The binder covered a broad surface of a peptidyl-prolyl cis-trans isomerase from Marispirochaeta. This surface combined an exposed strand, whose backbone was available for hydrogen bonding, with loops bearing aromatic and aliphatic side chains and a scattering of acidic residues. The binder was an 86-residue minibinder of helices and strands. All structures and changes in binding described here were computed, and none was measured.

Target sequence: MKIAQDTVVFIDYILNDGDGNLLEKSDREENFAYLHGYGQLPTKLEEALEGKEAGARVQVSLSPEEGFGDRDEKQIISVPRDRFPEDEEIVNGLQVEAETDHGHQVFTIIDIQDNTVTLDGNHPYAGVDLDFDVTVAQVRAATEEELDHGHVHTGDHHH

Starting binder sequence: MSYREIYEKVERFGENLSELGISFEDLKEVIENAKETGQEMVFHAEESEEDIYVYAYYYESNGYPRIDLSFRDEEGRLLNMFHLEL

A model of the two together, with the target as the first chain:
């Protein structure tokens, strides 16, 4: 069966940045499943999957404009080191959550100095070229229940 | 598209939001906060049997507003996503 509107598609994916560094990948024991034609994937990736069949391998690159947008330097802030526990658990690249006046925000630690920690409030994929490597594991028609009642049936139920 | 349309699309084609205890107002609030800050915002669905985290990220590129929604478990496994042009 070919990928088209109202097909359920099971994929394995690897996402790298433009330098080939791994950003994210699907679980080894569980495919990512989506309903094709409803905006669950970035547009360029969904378009590249159209008409493919199980066993196909698709490689798609997204610019920041096609992906997660540009970085905003105003999202980079400095805070006192003593805002963090004295132990040695903070490192560059660690994501931390902070409650702010606007809700729970996600930050990445990007620099640790004597008394100052620099935090990056940008999305980790902002300003990043994204290289998707996708293997189509299975394609089937969506059931009327899946189209009427919401999410894809993977054979495993959420508990 | 409107917040109601986003909620209905997610409910219909993604996650069973009502079973997860995610109200329309919860989803709207996390998206509004992402829009106001330009940062990724997170909402924890406390009523789900598994801890489900909803991440919202809003940005504009060349005048085109977009929203990314991802649904992850406590291990960070991607359960569902939407990449929407508003």
């Amino acid at each position: 069966m070919k990928i088209a509107q109202d097909t359920v598609v099971f994929i394995d994916y690897i996402l790298n940045d433009g330098d080939g560094n791994l950003l994210e990948k699907s679980d080894r024991e569980e495919n990512f499943a989506y309903l094709h034609g409803y905006g669950q994937l970035p547009t360029k990736l969904e378009e590249a999957l159209e008409g493919k069949e199980a066993g196909a391998r698709v490689q798609v690159s997204l610019s920041p404009e096609e992906g997660f947008g540009d970085r905003d330097e105003k999202q980079i802030i400095s805070v006192p080191r003593d805002r963090f526990p004295e132990d040695e658990e903070i490192v560059n690249g660690l994501q931390v959550e902070a409650e702010t006046d606007h809700g729970h925000q996600v930050f990445t630690i990007i620099d640790i100095q004597d008394n100052t920690v620099t935090l990056d409030g940008n999305h980790p994929y902002a300003g990043v070229d994204l290289d998707f490597d996708v293997t189509v594991a299975q394609v089937r028609a969506a059931t009327e229940e899946e189209l009427d009642h919401g999410h894809v049936h993977t054979g495993d139920h959420h508990h | 598209m409107s917040y109601r349309e986003i909620y209905e699309k997610v409910e219909r084609f993604g996650e069973n939001l009502s079973e997860l205890g995610i109200s329309f107002e919860d989803l709207k609030e996390v998206i509004e906060n992402a829009k106001e800050t330009g940062q990724e915002m997170v909402f924890h669905a406390e009523e789900s049997e598994e801890d489900i985290y909803v991440y919202a990220y809003y940005y504009e590129s060349n005048g085109y507003p977009r929203i990314d929604l991802s649904f992850r478990d406590e291990e960070g496994r991607l359960l569902n996503m939407f990449h929407l042009e508003l």

The first step combined N33Y, L78W and F82T in the binder. N33 had hydrogen-bonded to the backbone of the target's H102, while L78 and F82 rested against its F32 and Q40, respectively. The predicted consequence for complex formation was a large loss, and the substitutions were discarded. No reliable binding mode emerged. Crowding by the two enlarged side chains or loss of the phenyl ring could each have contributed.

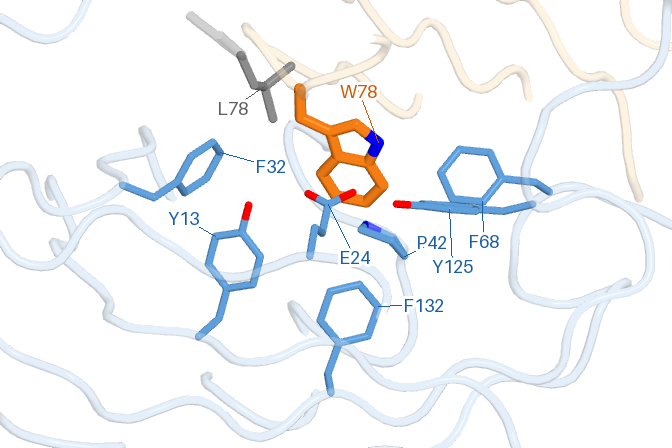
L78W is shown near the target's F32, P42 and F68, with the old side chain in gray, the new one in orange and target residues in blue. These views use one predicted model apiece and draw its polar contacts as dashes; only those that persist from model to model count as bonds in the text.

The next step introduced M41R, E49L and D68E. The binder's M41 had lain along target residues G103 to Q105, its D68 touched the target's F68, and its E49 had no persistent partner. Together, the substitutions reduced predicted affinity and were dropped. The complex could not be modelled with confidence. A charged arginine may have been a poor replacement for methionine against the target strand, but its effect was not isolated.

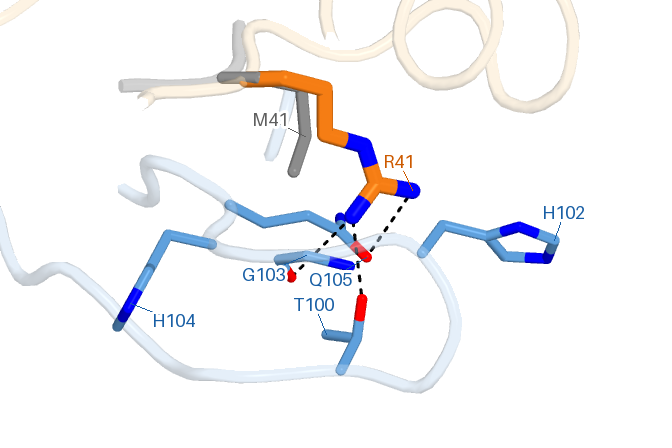
M41R is shown beside the target's G103, H104 and Q105.

Y57R replaced a binder tyrosine that hydrogen-bonded to the backbone of the target's F68 and packed against F68 and H123. The computed verdict was a large loss, and tyrosine stayed. Although no dependable pose was available, the result suggested that this site needed a broad aromatic face, which a flexible, charged chain could not supply.

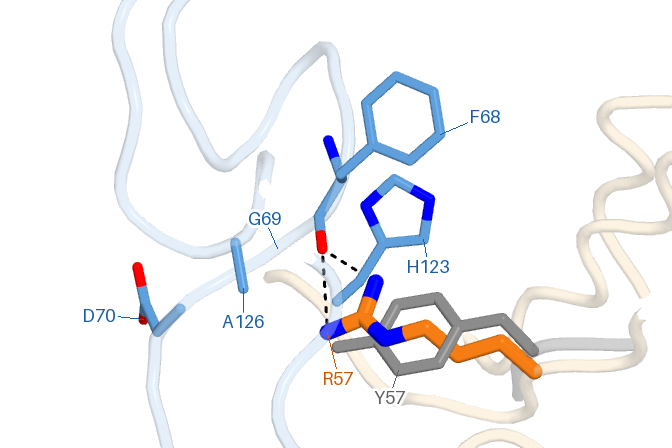
Y57R is shown with the target's F68, H123 and A126.

R72I altered the binder arginine that formed a salt bridge with the target's E24. The expected effect on affinity was strongly detrimental, so arginine was retained. The variant's placement on the target was uncertain, but a short hydrocarbon side chain cannot pair with a carboxylate, and loss of that pairing was the likely cause.

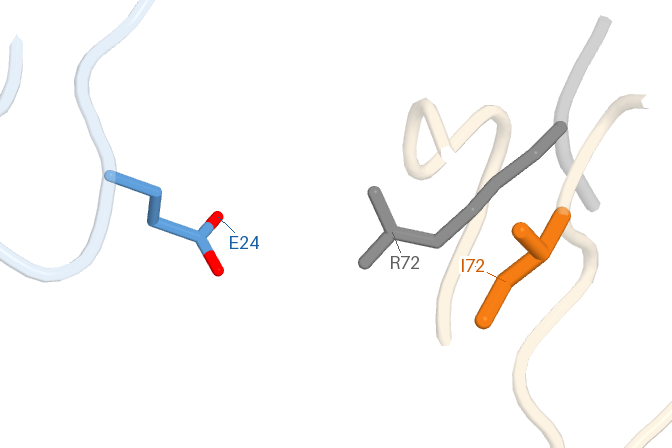
R72I is shown opposite the target's E24.

D68N exchanged the binder aspartate lying against the target's F68 for its amide counterpart. With it in place, the target was predicted to be engaged better than by the starting design, and the variant became the best design so far. Asparagine kept the same contact, while the binder's M81 lost its contact with the target's F32. The contacts did not explain the gain, though a neutral group plausibly cost less to bury beside an aromatic ring.

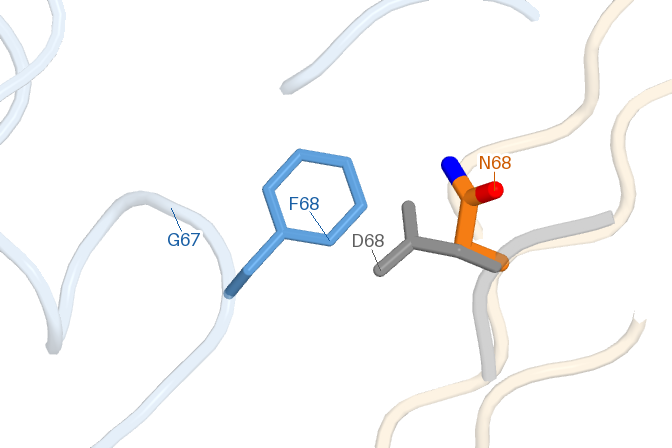
D68N is shown next to the target's G67 and F68.

Q39S shortened a binder glutamine that both hydrogen-bonded to and leaned on the target's Q75 and Q105. When it was introduced, modelled binding improved, and it was carried forward. Serine preserved both hydrogen bonds, gave up the packing against Q75 and added a bond to the backbone of the target's G121. A compact polar group seemingly satisfied the same partners with less flexibility to lose.

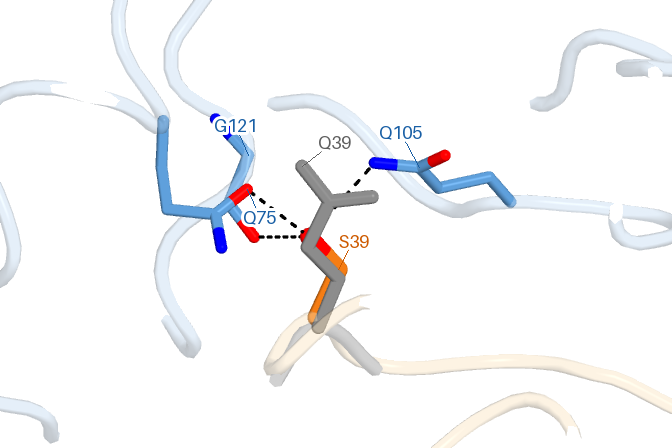
Q39S is shown among the target's Q75, Q105 and G121.

E40L, D51E and H83F followed together. The binder's E40 had paired through its backbone with the target's V106, packed on V106 and H123, and hydrogen-bonded to H123. Its H83 had bonded to the backbones of the target's G39 and G67 and touched P42 and F68, whereas D51 had no lasting contact. The predicted consequence was a gain, and all three were kept.

L40 lost the bond to H123 but retained its other contacts and added a backbone bond with the target's G121. F83 gave up the G67 bond and extended its packing to the target's Q40 and L41, while E51 remained unengaged. Elsewhere, the binder's S39 lost its bond to G121 and its Y57 parted from F68. Nonpolar side chains probably suited these two partly hydrophobic patches, although no substitution could be credited individually.

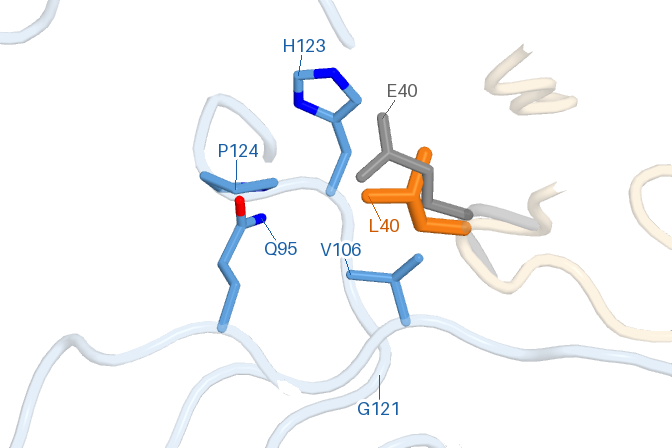
E40L is shown with the target's V106, G121 and H123.

The following step comprised L20Y, E49D and N80G. Of the three binder residues, only N80 had a steady contact, a hydrogen bond to the target's Q40. The combination was neutral with respect to predicted affinity and was not adopted. Y20 and D49 stayed off the target, and G80 merely grazed its F32. New hydrogen bonds from the binder's F13, E36 and H44 to the target's Q40, H102 and E97, respectively, may have offset the missing one.

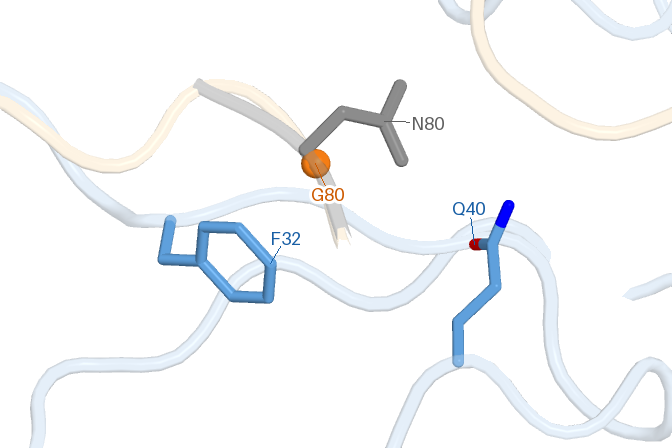
N80G is shown near the target's F32 and Q40.

E49D was then tested alone, at a binder loop position with no regular target partner. The computed verdict was neutral, and glutamate remained. Aspartate kept the charge and likewise stayed clear of the interface. The bond between the binder's H44 and the target's E97 reappeared, without evident benefit.

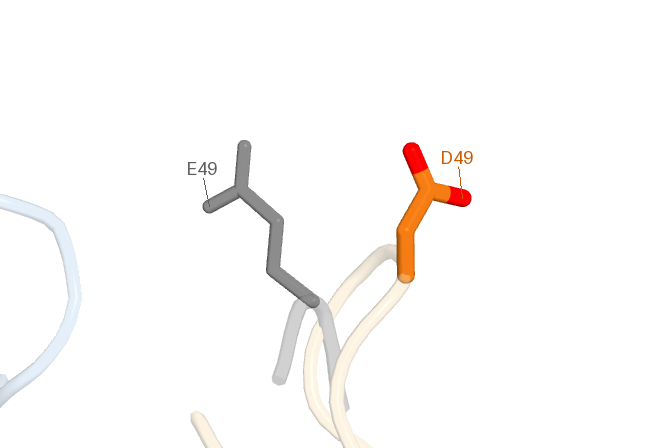
E49D is shown with the old binder laid onto the new pose, with no target residue close enough to be drawn.

Y53W enlarged a binder side chain that only brushed the target's E97. No appreciable effect on affinity was expected, and the substitution was set aside. Tryptophan formed no stable contact, presumably because the position was too peripheral for a larger ring to be useful.

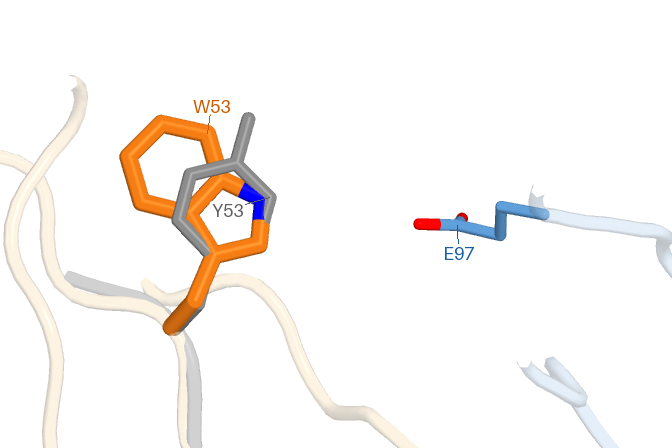
Y53W is shown with the target's E97.

E50F placed an aromatic ring at another binder loop position lacking a consistent contact. The target was predicted to be engaged about as well as by the best design so far, which stood. Phenylalanine found no steady partner, so its hydrophobic surface probably went unused. The binder's R12 gained a backbone bond with the target's G150, and its Y57 reached the target's A126, to no net effect.

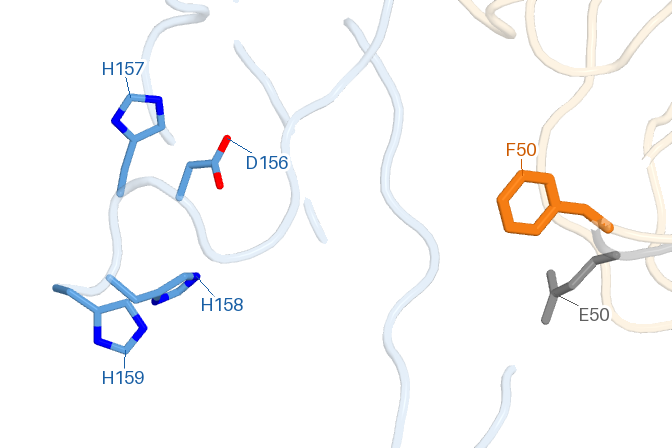
E50F is shown with the target's D156 and H157 to H159.

K9S truncated a binder lysine that lay against the target's Y38 and hydrogen-bonded to its backbone. Modelled binding was left essentially unchanged, and lysine was kept. Serine lost both interactions, while the bond from the binder's R12 to the target's G150 appeared again. The lysine contacts therefore seemed to contribute little.

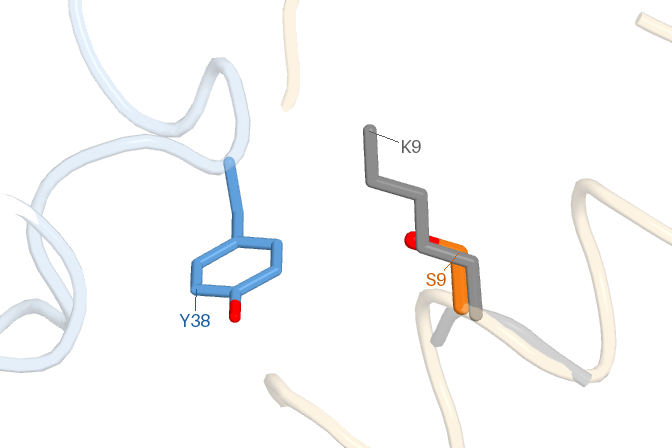
K9S is shown beside the target's Y38.

K9Y offered an aromatic replacement for the same lysine at the target's Y38. It made no real difference to predicted complex formation and was not carried forward. Tyrosine reproduced both interactions, and the binder's R12 and G14 formed backbone bonds with the target's G150. With three such dissimilar residues performing alike, position 9 appeared permissive.

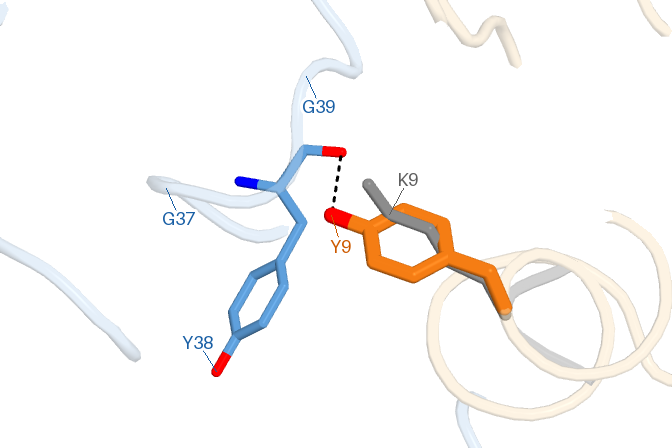
K9Y is shown with the target's G37, Y38 and G39.

F13Y, Y57W and Y59F changed three binder aromatics at once. F13 had packed against the target's L35, Y38 and L147, Y57 against its N122 and H123, and Y59 against its F68. The substitutions enhanced predicted affinity and were adopted. Y13 kept the same partners, and F59 added the target's G69. W57 retained its neighbors, reached the target's F68 and A126, and hydrogen-bonded to the F68 backbone. The binder's H44 also bonded to the target's E97. An indole bridging two target loops offered an attractive explanation, but it was not tested alone.

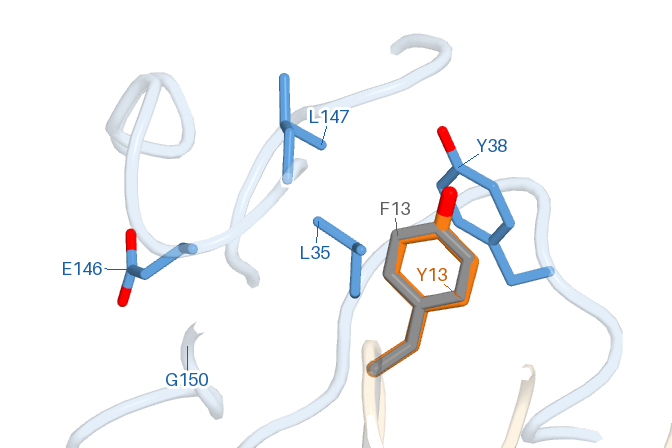
F13Y is shown against the target's L35, Y38 and L147.

N33E, W57Y and F83L were then combined. The binder's N33 had packed on the target's H102 and bonded to its backbone, W57 spanned the loops carrying the target's F68 and H123, and F83 covered the target's L41, P42 and F68. The computed verdict was a loss, and the set was rejected. E33, unable to donate a side-chain hydrogen bond, kept only its packing. Y57 touched just N122 and H123, and L83 kept only P42 and its backbone bond with the target's G39. The binder's F59 gained a contact with the target's G67, but its Y13 lost L147 and its N16 lost a bond to H151. Reduced aromatic coverage of F68 and the missing H102 bond were both plausible causes.

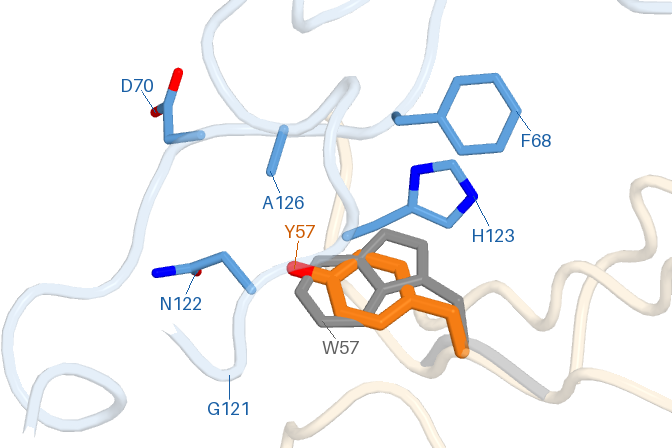
W57Y is shown with the target's F68, N122, H123 and A126.

The best design overall carried F13Y, Q39S, E40L, D51E, Y57W, Y59F, D68N and H83F. It was predicted to bind far better than the starting design, through a confidently modelled interface.

Final binder sequence: MSYREIYEKVERYGENLSELGISFEDLKEVIENAKETGSLMVFHAEESEEEIYVYAWYFESNGYPRINLSFRDEEGRLLNMFFLEL

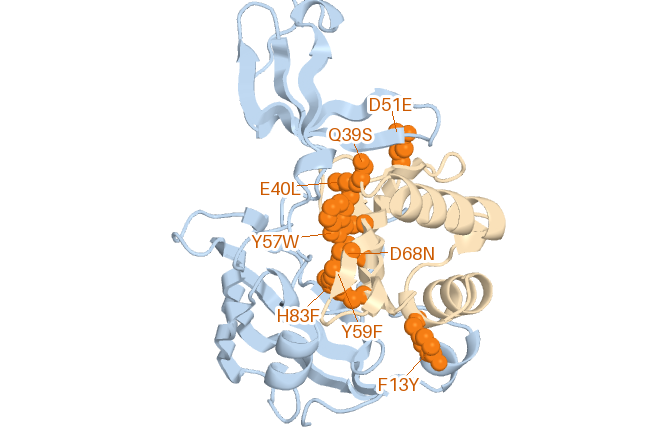
The final complex is shown with the target in pale blue, the binder in pale orange and the side chains that differ from the start as orange spheres.

Overall, the predictions favored aromatic and uncharged binder side chains around the target's F68: a large ring at position 57, asparagine over aspartate at 68 and, on the evidence of combined substitutions, phenylalanine at 59 and 83. Along the target strand from H104 to V106, they favored backbone pairing through binder positions 40 and 42, with nonpolar side chains from 40 to 42 and a small polar residue at 39. They also supported keeping arginine at 72 opposite the target's E24 and, less certainly, a hydrogen-bond donor at 33 for its H102. Binder positions 9, 20, 49, 50 and 53 offered no predicted gain from the residues tried. The clearest changes to avoid were replacing the ring at 57 with arginine and removing the salt bridge at 72.